Client: What is the target?

Consultant: It is a SWIM-type domain-containing protein from TACK group archaea, possibly just one domain of it.

Client: I have a 93-residue minibinder for it.

Target: MDDEVKRIKIHSMLSSLPWRSAIKALKYALRDKVERHSFSPSGRYFYVVRGELSDHIVLDDVFCSCMDHYLNVVIRGKRRACHHIASVVIAREFGKIREIEHKDQEFLGILRKIMLSEGMVIDV

Starting design: MSSLREEAREIARHLERRGILSRESDREKLGRALRGAEIVREVFAERFGGRRRRSRERRRRVVYPLLYKVAMLRRLDPDISDEVIKDLVREML

Structure prediction before any mutation:
């Protein structure tokens, strides 16, 4: 990908976020909070963004498992992406993604651990 | 119930537009969305089958995100069984 195209993509991504969210995206990307989990022999992968309270699954630059993405991107359409997706995009462009390799048999266990970290609380 | 089915359908359309969910026949898309809604309903009945007051906002912040996660699970592992999905939903509650 051309460096100019990469700069335009990052600028467009950050400009679509509230100012505080853009700062968070930069901090996550530069502080080694973005991981790429890959699985063999299937070759499948997903990104994980390690937050302060919870971890989130990110699929390329189109999906994040966090509540902000669900509410503000999917349902309400107010934003193009959450700051976790932005952090993956930025980390990829700066070469700051931590690569973690697993066997396919670990796939559901890792996915489960991250999904449970998101703190789904039912008030009864 | 119609609002839960409609939300599941909207989530499926969103995932399809974003390339996360493969293009399929309308019957297959609807069937998966309805099965996801059914799984979430079954787990809720197991956990909270007694009388409970439920707000619209609480349902949107808990129930509908679970439907979203079920759709994600099927995208990440197309061979995942309904039983495994149900176990995961139970644990998230």
């Amino acid at each position: 990908m051309d460096d100019e195209v990469k700069r335009i993509k990052i600028h467009s991504m950050l400009s679509s976020l509230p100012w505080r969210s853009a700062i968070k995206a930069l901090k996550y990307a530069l502080r080694d909070k973005v991981e790429r989990h890959s699985f063999s022999p299937s070759g499948r992968y997903f990104y994980v963004v390690r937050g302060e309270l919870s971890d989130h699954i990110v699929l390329d630059d189109v999906f994040c498992s966090c509540m902000d993405h669900y509410l503000n991107v999917v349902i309400r359409g107010k934003r193009r992406a959450c700051h976790h997706i932005a952090s993956v995009v930025i980390a990829r462009e700066f070469g700051k993604i931590r690569e973690i390799e697993h066997k396919d048999q670990e796939f559901l266990g890792i996915l489960r651990k991250i999904m449970l970290s998101e703190g789904m609380v039912i008030d009864v | 119930m119609s609002s839960l089915r409609e939300e599941a359908r909207e989530i499926a359309r969103h995932l399809e537009r974003r390339g996360i969910l493969s293009r399929e026949s309308d019957r297959e898309k609807l069937g998966r969305a309805l099965r996801g809604a059914e799984i979430v309903r079954e787990v809720f009945a197991e956990r909270f089958g007694g009388r409970r007051r439920r707000s619209r906002e609480r349902r949107r912040r808990v129930v509908y995100p679970l439907l979203y996660k079920v759709a994600m699970l099927r995208r990440l592992d197309p061979d995942i069984s309904d039983e495994v999905i149900k176990d995961l939903v139970r644990e998230m509650l």

Where does it sit?

Consultant: Mainly its third helix lies across a largely hydrophobic site, including the target's strand residues Ile57 and Phe63 and helical residues Tyr70, Val74, Leu111 and Met115. All structures here are predicted, and every outcome is computed from their interfaces rather than measured.

Client: What does mutating the binder's Tyr64 to Phe do?

Consultant: Predicted binding is essentially unchanged. Either ring, on the third helix, rests against the target's Tyr70, so the hydroxyl seems dispensable. The start remains the working design.

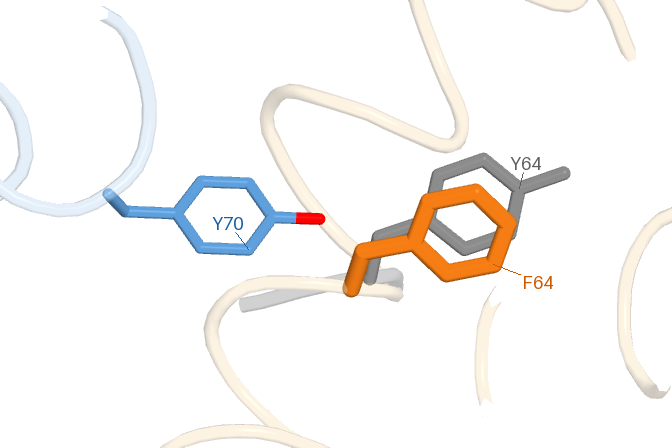
Tyr64 to Phe beside the target's Tyr70, with the old side chain gray, the new one orange and target residues blue. Here and below, any dashes link polar atoms that lie close in one sampled model; only those that persist from model to model count as bonds in the text.

Client: What about Ile20 to Val, Arg52 to Tyr, Arg60 to Asp and Leu66 to Ile together?

Consultant: The variant ranks about level and is set aside. The conservative swaps at 20 and 66 retain the target's Phe63 and Met120, respectively, while the other two positions make only glancing contact afterward.

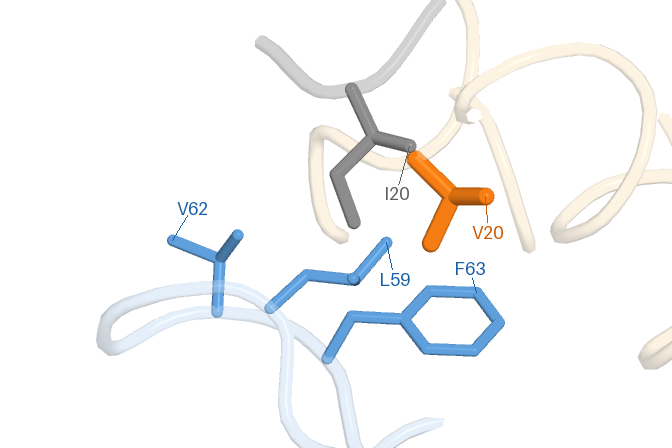
Ile20 to Val with the target's Leu59, Val62 and Phe63.

Client: And Met72 to Phe, in the third helix?

Consultant: That is predicted to boost binding, and it enters the working design. Met lies against the target's Ile57, Phe63 and Met115; Phe keeps Ile57 and Phe63 and reaches Cys64 and Ser65. A broad, rigid ring probably fills this mostly nonpolar spot better. The binder's Arg75 also gains a salt bridge to the target's Asp60.

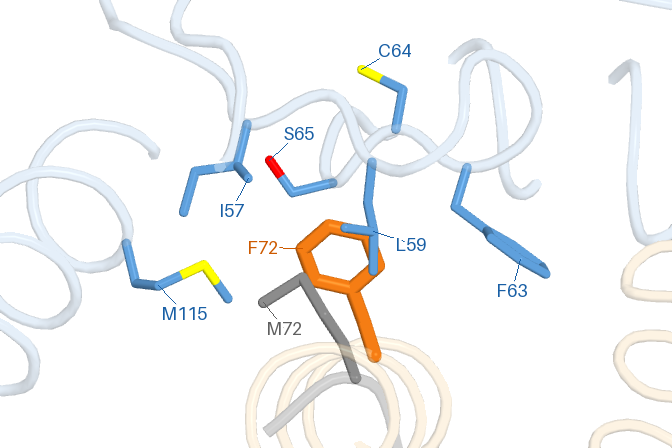
Met72 to Phe among the target's Ile57, Phe63, Cys64, Ser65 and Met115.

Client: Suppose we then change Phe72 to Tyr?

Consultant: It ranks worse, with no reliable placement on the target. The added hydroxyl may lack room or a hydrogen-bond partner where Phe nestles against the target's Ile57 and Phe63. Phe stays.

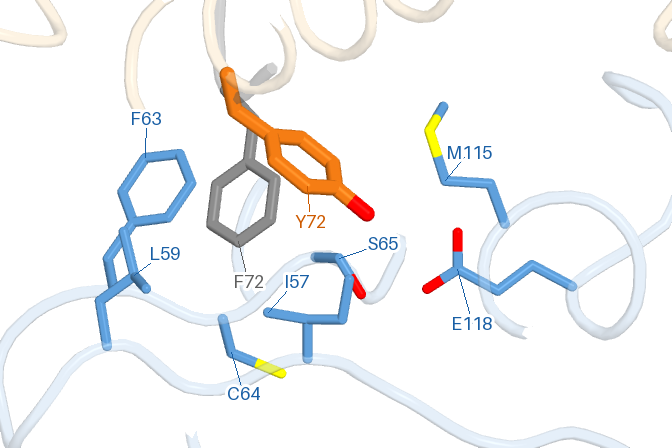
Phe72 to Tyr with the target's Ile57, Phe63, Met115 and Glu118.

Client: How does Glu10 to Arg fare, in the first helix?

Consultant: The predicted effect is positive, so Arg is carried forward. Glu has no consistent target contact and Arg only grazes the target's Ile75, so the contacts do not explain the gain.

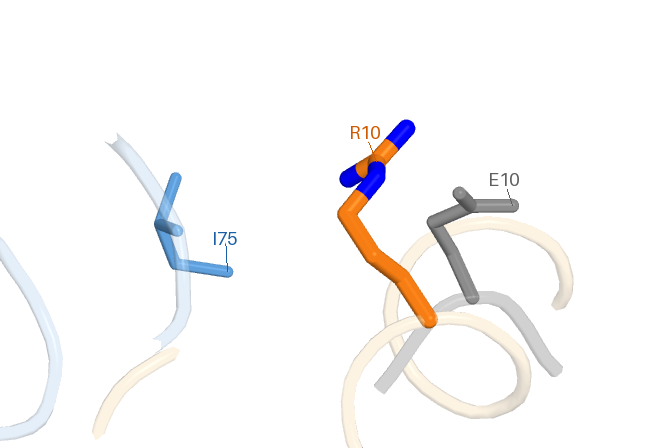
Glu10 to Arg near the target's Ile75.

Client: And His14 to Phe, one turn along?

Consultant: Predicted affinity is about the same, and His stays. Both rings lie against the target's Val73 and Val74. Phe also reaches the target's Phe63, without evident benefit.

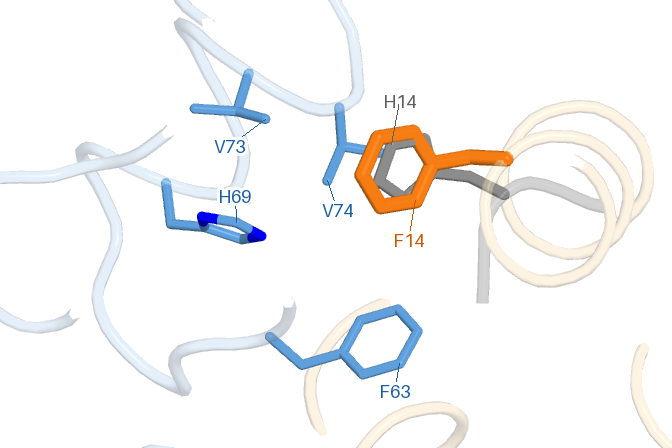
His14 to Phe with the target's Phe63, Val73 and Val74.

Client: What happens with Ile11 to Leu, Val62 to Ile, Leu76 to Ala and Asp87 to Ser?

Consultant: Predicted binding is greatly improved, and all four join the working design. Ala76, in the third helix, keeps the target's Leu59 and Leu111 but gives up Phe46 and Ile57. Position 11 still meets the target's Tyr70, while 62 and 87 make little or no contact. The binder's His14, Leu15 and Ile20 gain packing on the target's Ile75, Val74 and Phe63, respectively. A smaller residue at 76 may let the binder settle closer, but no mutation can be credited individually.

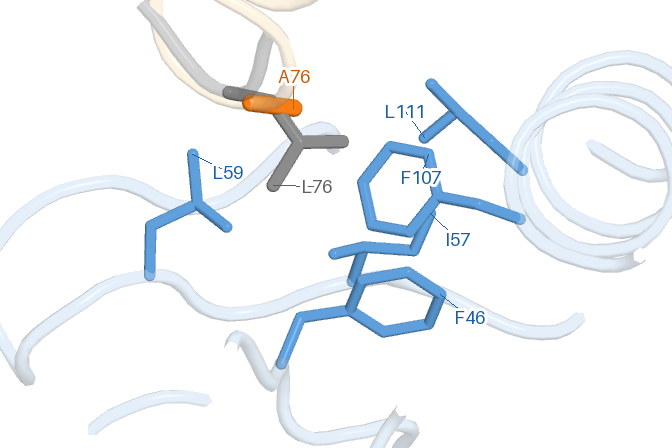
Leu76 to Ala with the target's Phe46, Ile57, Leu59 and Leu111.

Client: Next, Ile20 to Arg, Tyr68 to Val, Lys69 to Leu and Ala71 to Met?

Consultant: This ranks far worse and is dropped; no trustworthy complex emerges. In the working design, Tyr68 spans the target's Phe63 through Tyr70 and hydrogen-bonds to the Cys64 backbone. The binder's Lys69 bonds to the target's Ser65 backbone and pairs with Glu118. Val and Leu side chains cannot make those polar links, which may contribute.

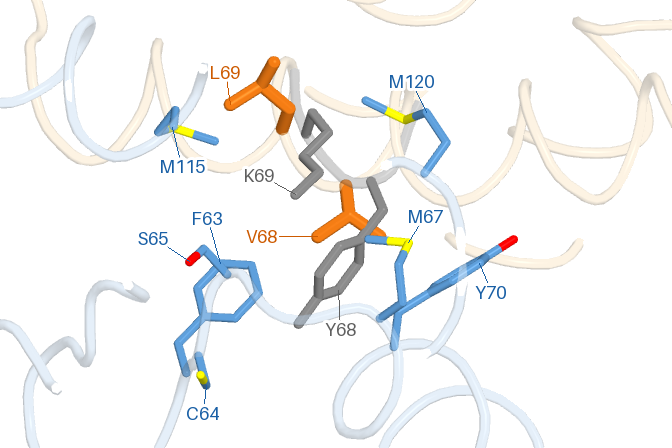
Tyr68 to Val and Lys69 to Leu, laid onto the earlier design's pose, with the target's Phe63, Cys64, Ser65 and Tyr70.

Client: What of Leu15 to Phe, Tyr68 to Leu, Ala76 to Gly and Leu88 to Phe?

Consultant: Predicted affinity is much lower, the pose is uncertain, and none is kept. Besides losing Tyr68, the variant enlarges residues that fit against the target's Phe63, Val74 and Arg112. Gly could also loosen the binder's third helix.

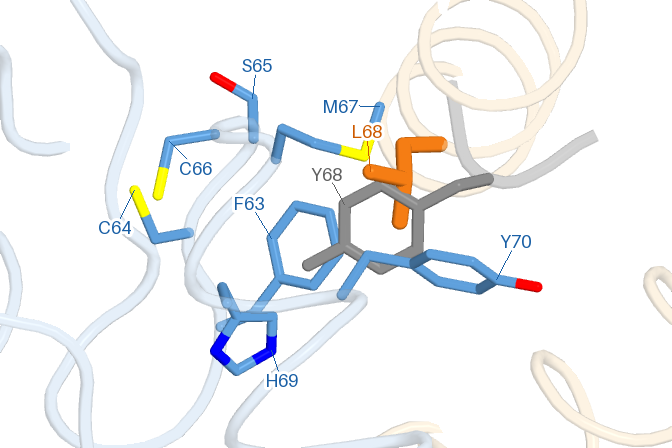
Tyr68 to Leu with the target's Phe63, Cys64, Met67 and Tyr70.

Client: How about Glu7 to His alone?

Consultant: It is predicted to diminish binding, so Glu stays. Glu only brushes the target's Tyr70 and Ile75, whereas His packs against both and hydrogen-bonds to Tyr70. However, the binder's His14 loses its bond to the target's Val74 backbone, and the binder's Leu15 loses Val74 too. The new contacts may pull the first helix out of a better position.

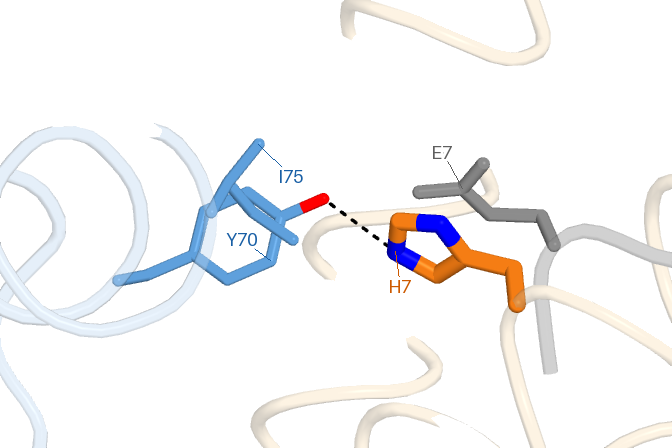
Glu7 to His beside the target's Tyr70 and Ile75.

Client: And Ile20 to Met, Lys69 to His, Phe72 to Gln and Leu88 to Gln?

Consultant: The predicted effect is strongly negative, with no dependable pose, so the working design stands. Polar Gln replaces the ring lying among the target's Ile57, Leu59 and Phe63, and shorter, mostly neutral His is a poor substitute for Lys opposite the target's Glu118. Either could matter.

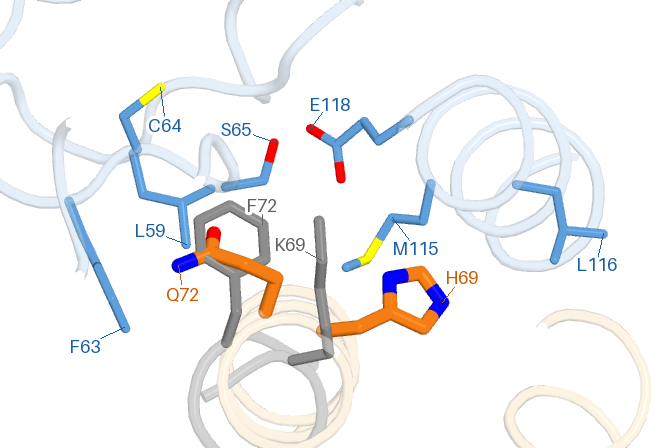
Phe72 to Gln and Lys69 to His, laid onto the earlier design's pose, with the target's Leu59, Phe63, Met115 and Glu118.

Client: What about Phe72 to Leu, Leu73 to Ile, Asp77 to Glu and Glu91 to Asp?

Consultant: Predicted binding is sharply reduced, and the variant is discarded. The acidic residues keep their salt bridges to the target's Arg44 and Arg112. But Leu72 retains only the target's Phe63 and Ser65, and Ile73 scarcely reaches the target's Leu111 and Met115. Thinner hydrophobic packing is the likelier cause, though it is not isolated.

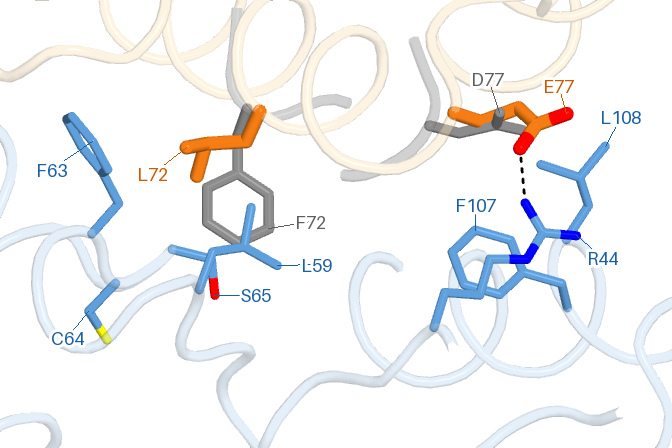
Phe72 to Leu and Asp77 to Glu with the target's Arg44, Phe63, Ser65 and Leu108.

Client: Then Leu15 to Ala, Arg75 to Gln, Leu88 to Val and Glu91 to Phe?

Consultant: That ranks much worse, cannot be placed with confidence, and is left behind. It removes the charges that pair with the target's Asp60 and Arg112, and trims the leucine covering the target's Phe63 and Val74. These losses may add up.

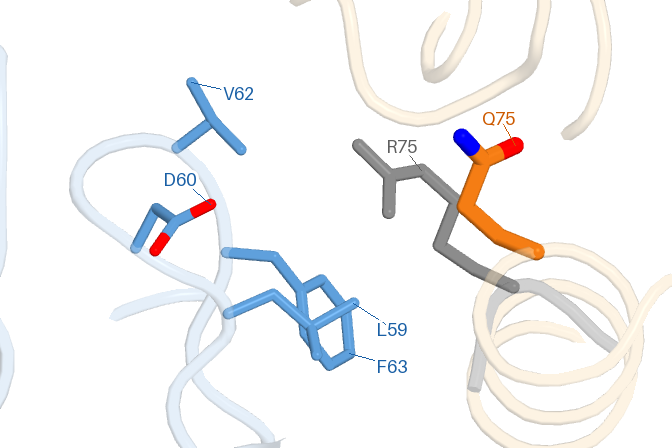
Arg75 to Gln with the target's Leu59, Asp60 and Phe63.

Client: What does Ala76 to Phe do by itself?

Consultant: It is predicted to diminish binding severely, leaving no convincing pose. Ala sits against the target's Leu59 and Leu111. Leu is accommodated here in the earlier designs, but a rigid ring is probably too bulky. Ala stays.

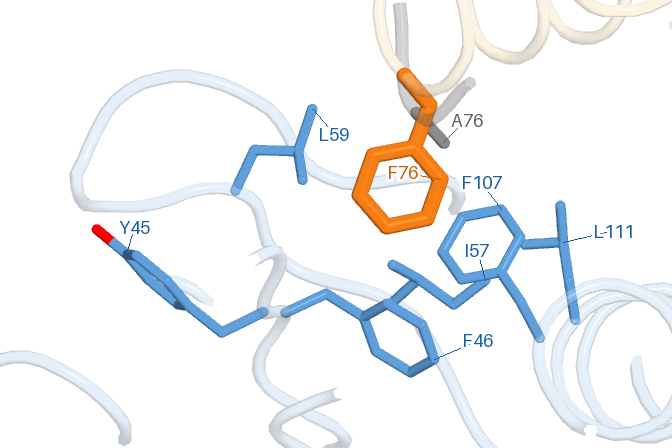
Ala76 to Phe among the target's Phe46, Ile57, Leu59 and Leu111.

Client: And Arg10 to Tyr, Leu11 to Gln, Arg61 to Asn and Lys69 to Leu?

Consultant: Predicted affinity is far lower, with the binding mode unresolved, so we keep none. Both arginines are peripheral. More plausible causes are polar Gln replacing the leucine against the target's Tyr70, and the loss of Lys opposite the target's Glu118.

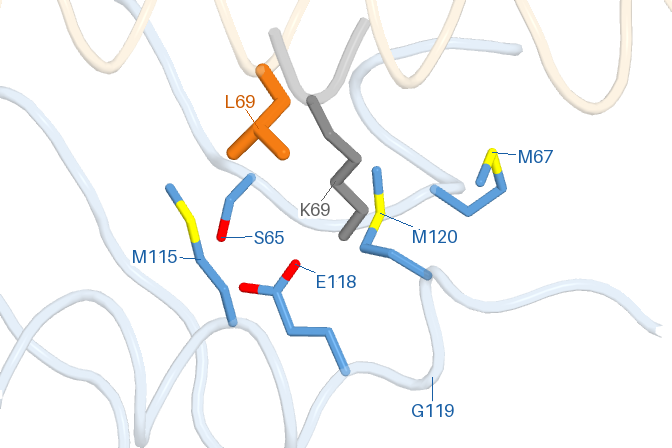
Lys69 to Leu with the target's Ser65, Met67, Met115 and Glu118.

Client: How do Arg18 to Tyr, Arg61 to Ile, Tyr68 to Met and Leu88 to Asp fare?

Consultant: Together they rank far worse, give no credible pose, and are not adopted. They replace the arginine that bonds to the target's Val73 backbone, the leucine against the target's Arg112, and Tyr68. Every variant lacking Tyr68 ranks poorly, but each carries other mutations too.

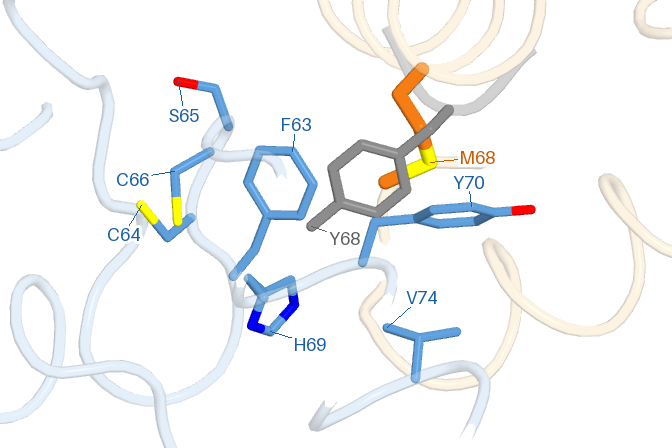
Tyr68 to Met with the target's Phe63, Cys64, Tyr70 and Val74.

Client: And Arg47 to Lys, in the second helix?

Consultant: The predicted effect is neutral, and Arg stays. The charge is preserved, and neither side chain makes lasting contact with the target.

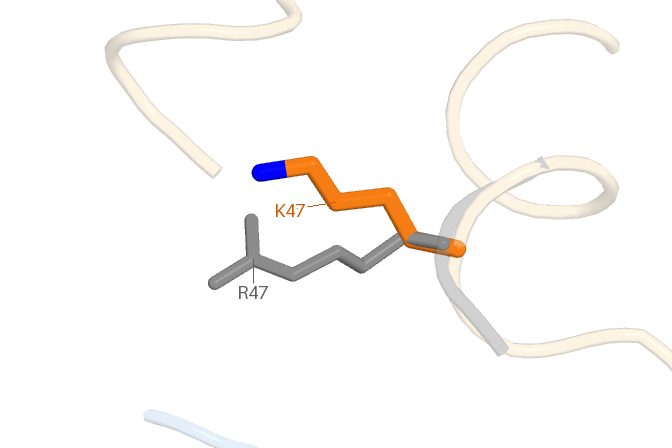
Arg47 to Lys, with no target residue close enough to be drawn.

Client: Which design is best overall?

Consultant: The one combining Glu10 to Arg, Ile11 to Leu, Val62 to Ile, Met72 to Phe, Leu76 to Ala and Asp87 to Ser. It ranks far better than the start, with a confidently predicted interface.

Final design: MSSLREEARRLARHLERRGILSRESDREKLGRALRGAEIVREVFAERFGGRRRRSRERRRRIVYPLLYKVAFLRRADPDISDEVIKSLVREML

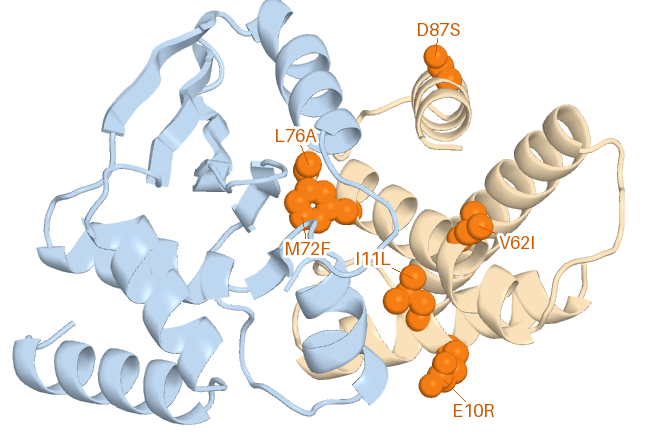
The whole final complex, with the target pale blue, the binder pale orange and side chains that differ from the start as orange spheres.

Client: So what does this target want from a binder?

Consultant: The predictions favor a third helix fitted closely to the hydrophobic surface. The clearest evidence is for Phe at binder position 72, against the target's Ile57, Leu59, Phe63 and Met115. The best design also has a small Ala at 76 facing the target's Leu59 and Leu111, Leu at 73 on Leu111 and Met115, and first-helix leucines at 11 and 15 covering Tyr70, Phe63 and Val74. Arg at 10 is favored for unclear reasons.

The binder's Tyr68 and Lys69 combine packing with hydrogen bonds to the target's backbone. Its Lys69, Arg75, Asp77 and Glu91 complement the target's Glu118, Asp60, Arg44 and Arg112, respectively. These look worth preserving, though none is varied alone.

The predictions argue against Tyr at binder position 72, Phe at 76 and His at 7, and suggest caution with swaps that thin the central packing or remove paired charges, even when the new side chain is chemically similar.